Designing a minibinder against a sigma factor

How can a small protein grip a surface that is partly greasy and partly polar? This largely helical site mixes methionine, proline and tyrosine with hydroxyl groups, a histidine and positively charged arginines. A binder has to cover the nonpolar parts without leaving polar groups buried and unpaired.

The target is an RNA polymerase sigma factor from Teredinibacter turnerae, possibly a single domain of it. Every structure and binding effect described here is computed, not measured.

Target sequence: MEQWLVFRAGALILAEKLIADKSEAQDIVQEALVKAGKARKIPDGEESSRAWFFTIVHNLCIDTLRVRHRLKYDSTISMDREVCRNCGPQETLEKRQQADQLRQAIAQLSLEHREIIALKDMLDFNYSQVGQILGLTPGTVMSRLHRARTQLREHFLTIGGRL

Starting binder, 87 residues: SSEEFLKDMREFLDEEVDEEEAEEVIDVLEEILEEIEENEEDEELLEYAYKLLISILEGMYEFFIEPAKDEEELKKKFLKIVIKFFQ

Each candidate makes its swaps in the parent sequence, meaning the best design so far.

1. The swaps p.Val28Met and p.Ile32Lys alter the binder's second helix, where Val28 rests against target Ser143 and His146, and Ile32 also meets His146. The candidate is predicted to bind far more weakly, and the parent stays. No reliable bound arrangement emerges. Longer side chains, one of them charged, may fit poorly where compact hydrophobic ones sat.

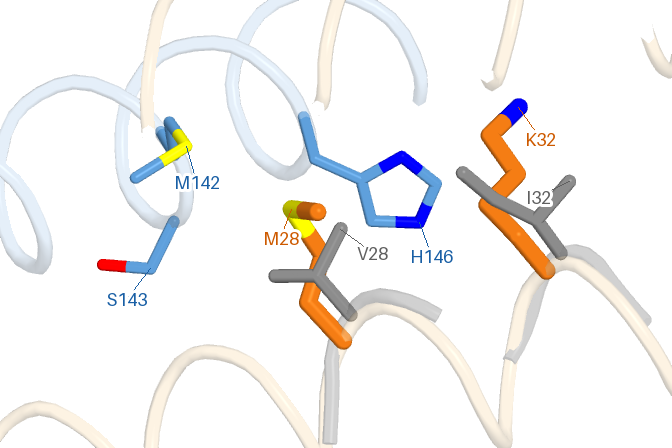
The p.Val28Met and p.Ile32Lys swaps, overlaid on the parent's pose near target Met142, Ser143 and His146, with old side chains gray, new ones orange and target residues blue. Only one of the repeated predictions is pictured each time, with dashes for its possible hydrogen bonds; the description keeps to bonds found in a majority of the models.

2. Binder Glu24 lies against target Gly139, while Phe63, in the third helix, touches Tyr127, Ser128, Pro138, Val141 and Met142. With p.Glu24Asn and p.Phe63Leu, predicted binding is weaker, so neither is kept. Asn24 still meets Gly139, but Leu63 falls short of Val141. Binder Met60 picks up contact with Met142 as Phe64 loses it. Leucine probably fills this hydrophobic patch less well than a ring, although the asparagine may contribute.

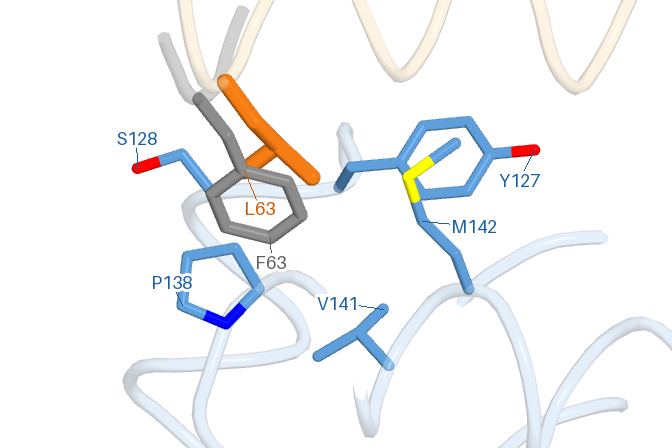
The p.Phe63Leu swap among target Tyr127, Ser128, Pro138, Val141 and Met142.

3. Next, p.Glu35Ser replaces a salt-bridge partner of target Arg153, and p.Phe64Ala replaces a ring lying on Pro138 and Met142. This candidate is predicted to bind more weakly and is dropped. Neither small side chain keeps a stable hold on the target, and binder Ser55 loses hydrogen bonds, including one to Arg149. Lost charge pairing and lost hydrophobic cover are both plausible causes.

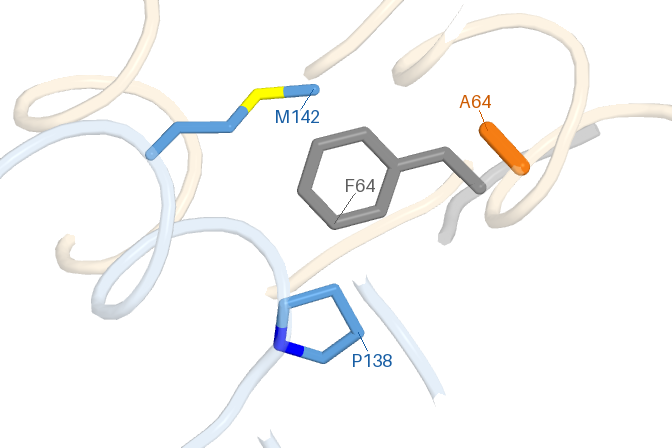
The p.Phe64Ala swap beside target Pro138 and Met142.

4. The swap p.Glu24Tyr revisits the position facing target Gly139, while p.Glu44Pro changes a third-helix residue that only grazes Leu163. Predicted binding is essentially unchanged, and the parent stands. Both replacements keep much the same contacts, with small gains and losses elsewhere. The larger ring apparently finds little extra surface to cover.

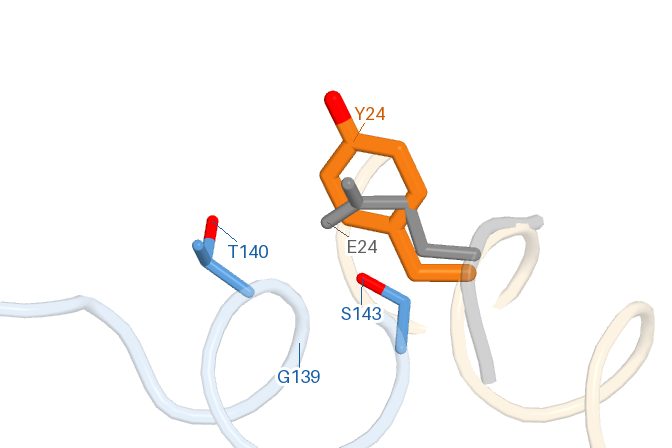
The p.Glu24Tyr swap near target Gly139, Thr140 and Ser143.

5. The swaps p.Val28Gln, p.Ile32Thr and p.Leu52Gln make a hydrophobic cluster polar. Binder Val28 and Ile32 flank target His146, and Leu52 brushes His146 and Arg149. A far weaker interaction is predicted, and the set is discarded. Gln28 keeps valine's partners and Gln52 leans on His146, but Thr32 hardly reaches it, and binder Ile56 leaves Met142. New hydrogen bonds elsewhere seem not to repay the loss of nonpolar packing.

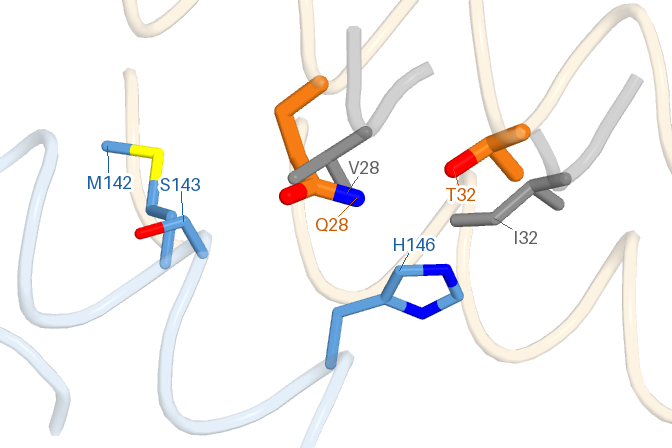
The p.Val28Gln and p.Ile32Thr swaps near target Met142, Ser143 and His146.

6. In the third helix, binder Tyr48 rests on target Arg153 and Ile56 on Met142. The candidate carrying p.Tyr48Trp and p.Ile56Leu is predicted to bind more tightly and becomes the parent sequence. Trp48 spans Arg149 as well as Arg153, while Leu56 stays on Met142. A broad indole ring suits arginine's flat, charged end and its aliphatic stem, which may explain the gain. Leucine also favors helices, however, and the two effects cannot be separated.

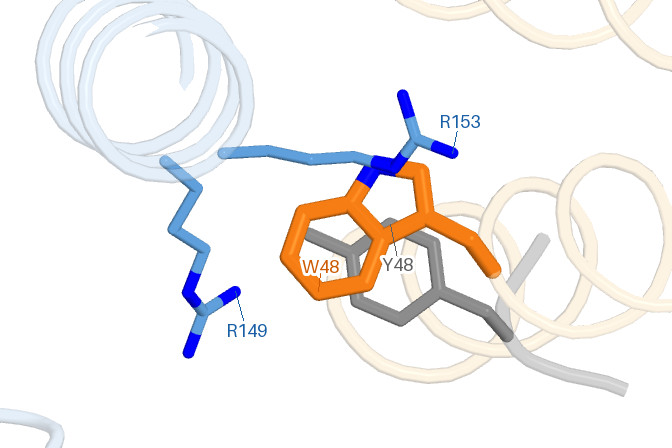
The p.Tyr48Trp swap beside target Arg149 and Arg153.

7. The swaps p.Val25Pro and p.Val28Ile change second-helix valines that contact target Met142 and the Ser143 and His146 pair, respectively. Binding is predicted to weaken, so both valines stay. Pro25 still meets Met142, and Ile28 adds it as a partner. Yet binder Glu21 loses its hydrogen bond to the Gly139 backbone, and Phe64 leaves Pro138. Proline lacks the backbone NH that helices use and may distort this one, or isoleucine may crowd the interface.

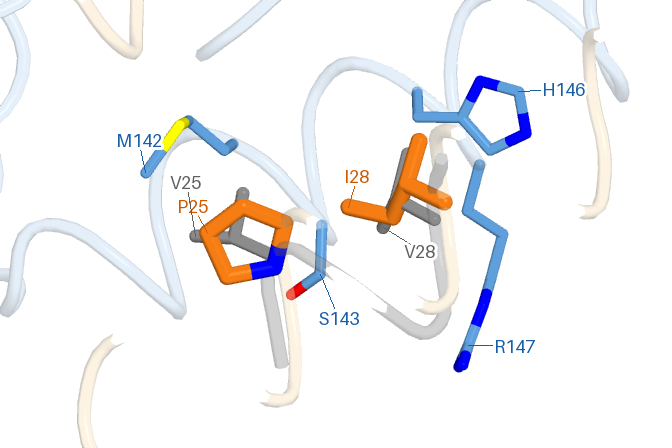
The p.Val25Pro and p.Val28Ile swaps near target Met142, Ser143, His146 and Arg147.

8. Here p.Ala22Val, p.Glu24Gln and p.Glu41Asp arrive together. Of the old residues, only Glu24 has a consistent target contact, with Gly139; Ala22 is in the second helix and Glu41 in a loop. Tighter binding is predicted, and all three are carried forward. Gln24 retains Gly139 and hydrogen-bonds to Thr140, while Val22 and Asp41 stay off the target. An amide can both donate and accept hydrogen bonds, making glutamine a plausible contributor. The shorter Asn24 and bulky Tyr24 made no such bond.

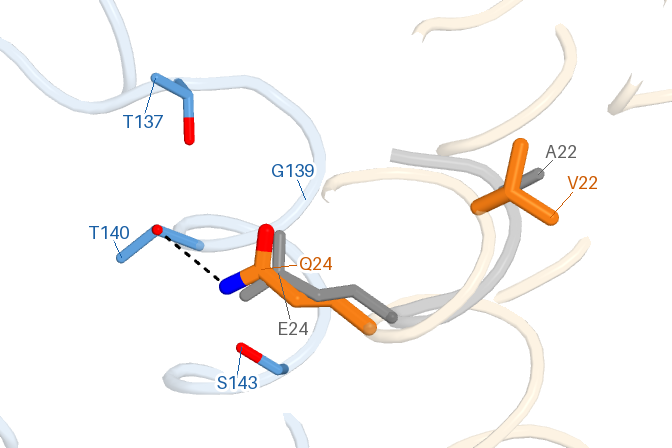
The p.Glu24Gln and p.Ala22Val swaps near target Thr137, Gly139, Thr140 and Ser143.

9. Binder Glu31 hydrogen-bonds to target His146, and Glu58 lies against Tyr127. After p.Glu31Met and p.Glu58Leu, the candidate is predicted to bind far more weakly, leaving the parent in place. Met31 touches His146 without the hydrogen bond, and Leu58 makes no lasting contact. Removing two negative charges may be costly opposite an arginine-bearing surface, though neither swap is tested alone.

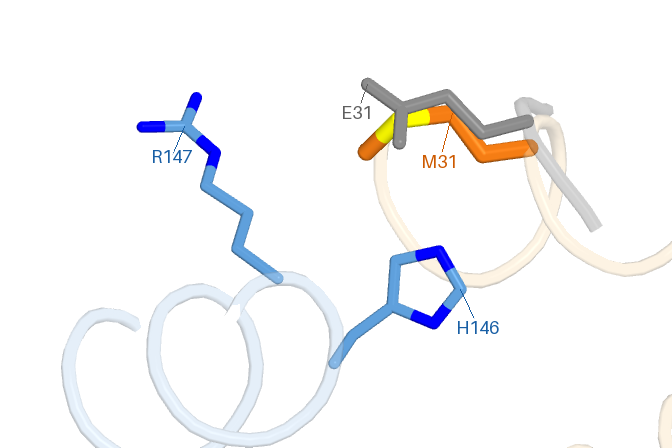
The p.Glu31Met swap beside target His146 and Arg147.

10. The swap p.Glu31Asp shortens that same partner of target His146, and p.Leu52Gln changes a residue now resting on Arg149. This pair is predicted to bind more tightly and enters the parent sequence. Both new residues make only glancing contact, so their own interactions do not explain the gain. Elsewhere, binder Glu21 gains a hydrogen bond to Thr137 and Trp48 reaches Thr150, perhaps through slight resettling. The hydrogen bond from position 31 appears dispensable, and Gln52 now looks an unlikely sole cause of the loss in candidate 5.

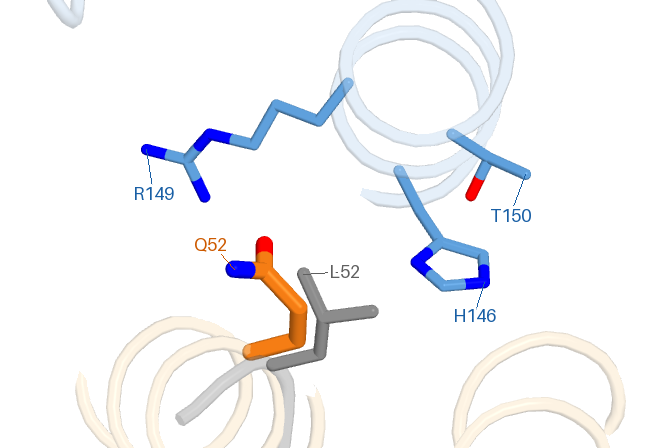
The p.Leu52Gln swap near target His146, Arg149 and Thr150.

11. Binder Leu45 sits against target Arg153, and Phe64 covers Pro138 and Met142. Introducing p.Leu45Arg and p.Phe64Leu weakens predicted binding, and neither is retained. Arg45 puts a positive charge close to Arg153, and binder Trp48 loses Arg149. Leu64, like Ala64 earlier, fails to hold the target. Charge repulsion and the missing ring could each be responsible.

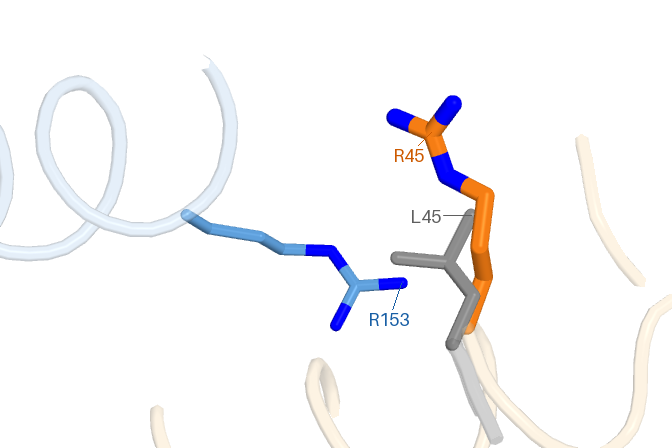
The p.Leu45Arg swap beside target Arg153.

12. The swaps p.Gln52Glu and p.Leu56Met act where binder Gln52 skims target Arg149 and Leu56 contacts Met142. The candidate is predicted to bind about as tightly as the parent, which stays. Glu52 hydrogen-bonds to His146 and lies along Arg149, while Met56 extends to Leu145 and His146. Meanwhile, binder Gln24 loses its bond to Thr140, Trp48 leaves Thr150 and Phe64 leaves Met142. The gains and losses may simply cancel.

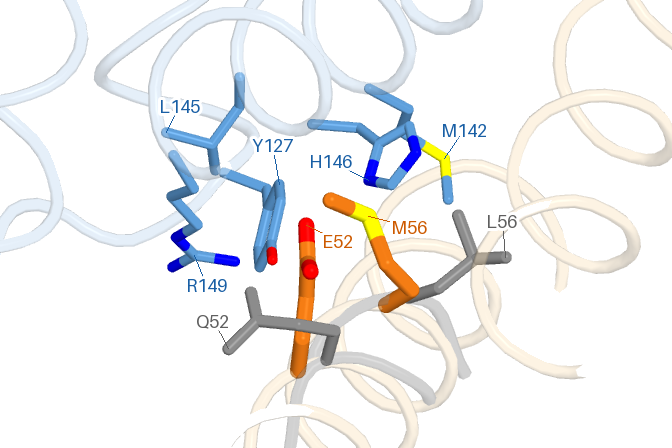
The p.Leu56Met and p.Gln52Glu swaps near target Tyr127, Met142, Leu145, His146 and Arg149.

13. The third helix receives p.Ser55Trp, p.Glu58Ile and p.Gly59Phe. Binder Ser55 hydrogen-bonds to target Tyr127 and Arg149, Glu58 lightly touches Tyr127, and Gly59 just meets Tyr127 and Met142. Predicted binding is far weaker, and the swaps are abandoned. The model cannot place this binder with confidence. Large rings probably lack room where serine and glycine let the helix approach closely, and the serine hydroxyl is lost too.

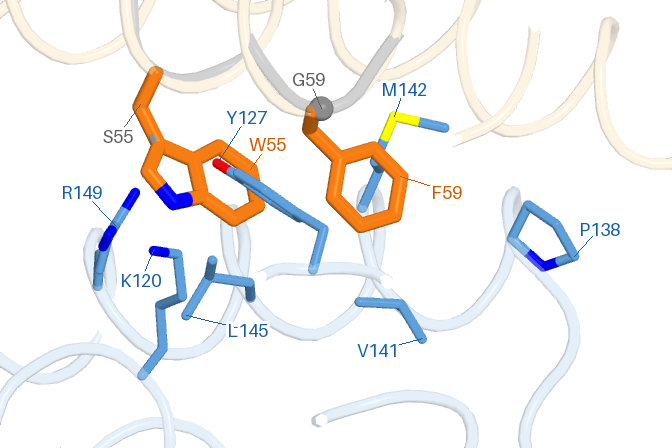
The p.Ser55Trp and p.Gly59Phe swaps, overlaid on the parent's pose near target Tyr127, Met142, Leu145 and Arg149.

14. Binder Ile32 contacts target His146, and Glu44 is at the fringe, near Leu163. The conservative swaps p.Ile32Leu and p.Glu44Asp leave predicted binding about level, and the parent is kept. Both preserve their contacts. Binder Glu35 regains its salt bridge to Arg153, while Glu21 loses its hydrogen bonds. Compared with the lysine and threonine candidates, this suggests that position 32 needs a medium-sized hydrophobic group more than an exact shape.

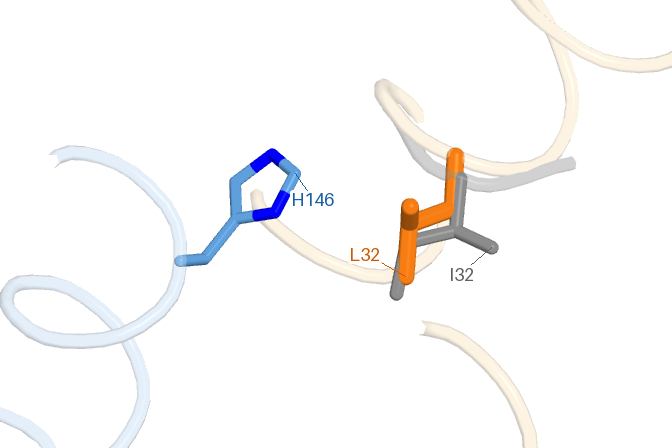
The p.Ile32Leu swap beside target His146.

15. The swap p.Glu21Pro changes a second-helix residue that hydrogen-bonds to target Thr137 and the Gly139 backbone, while p.Leu56Val shortens a partner of Met142. This candidate is predicted to bind more weakly and is set aside. Pro21 has no stable target contact, and Val56 only brushes Tyr127 and Met142. Since candidate 14 tolerated losing those hydrogen bonds, thinner packing at position 56 or proline's backbone constraints may also matter.

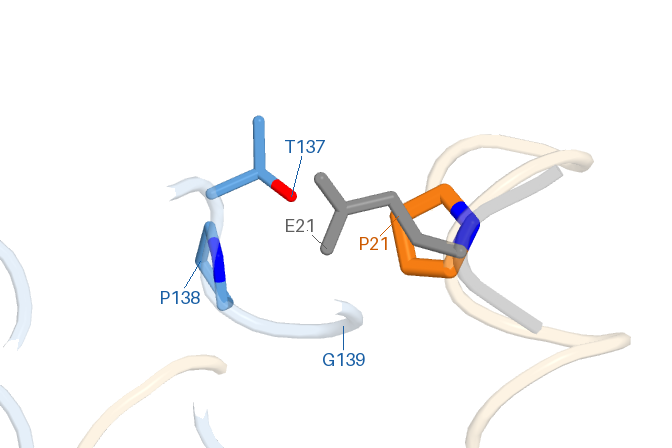
The p.Glu21Pro swap near target Thr137, Pro138 and Gly139.

16. The swaps p.Glu21Asp and p.Val25Glu shorten the partner of target Thr137 and Gly139 and put a charge where valine meets Met142. Weaker binding is predicted, so the parent remains. Asp21 no longer holds the target. Glu25 takes over the Gly139 backbone bond and still touches Met142, while binder Gln24 shifts its bond to the Thr140 backbone. Aspartate seems too short, and a carboxylate beside methionine may pay a price for shedding water.

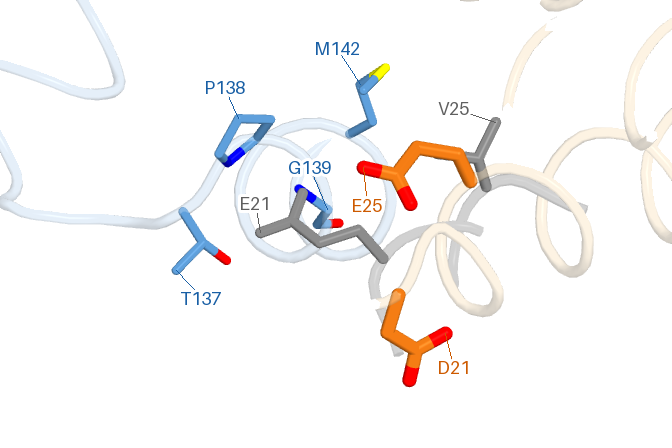
The p.Glu21Asp and p.Val25Glu swaps near target Thr137, Pro138, Gly139 and Met142.

The best design overall is candidate 10, carrying p.Ala22Val, p.Glu24Gln, p.Glu31Asp, p.Glu41Asp, p.Tyr48Trp, p.Leu52Gln and p.Ile56Leu. It is predicted to bind far more tightly than the starting binder, with a confidently modelled interface.

Final sequence: SSEEFLKDMREFLDEEVDEEEVEQVIDVLEDILEEIEENEDDEELLEWAYKQLISLLEGMYEFFIEPAKDEEELKKKFLKIVIKFFQ

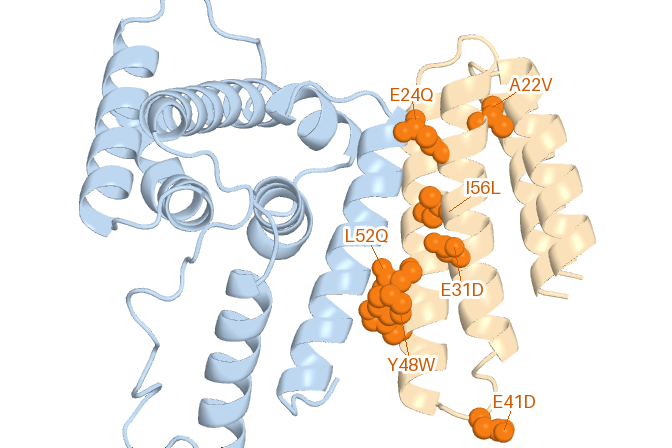
The final complex, with the target pale blue, the binder pale orange and side chains that differ from the start as orange spheres.

What does this target want? Because swaps always came in groups, the preferences at single positions are inferences. The predictions favor hydrophobic cover for the target patch around Pro138 and Met142, supplied by binder Phe63 and Phe64, Val25, and leucine or methionine at 56. Against target His146, they favor binder Val28 and isoleucine or leucine at 32. Target Arg149 and Arg153 suit a broad ring such as binder Trp48, with Leu45 alongside.

Among polar contacts, the predictions favor binder Glu21 and Gln24, long enough to reach target Thr137, Gly139 and Thr140. Near target Tyr127, they favor keeping Ser55 and Gly59 small and the binder's acidic residues at 31 and 58 in place. Binder Glu62, which hydrogen-bonds to the Tyr127 and Ser128 backbone, also carries the interface but was never varied.

The changes to avoid, on these predictions, are bulky rings at binder positions 55 and 59, polar or charged groups at 25, 28 and 32, smaller side chains at 56, 63 and 64, proline at 21 or 25, and a positive charge facing target Arg153.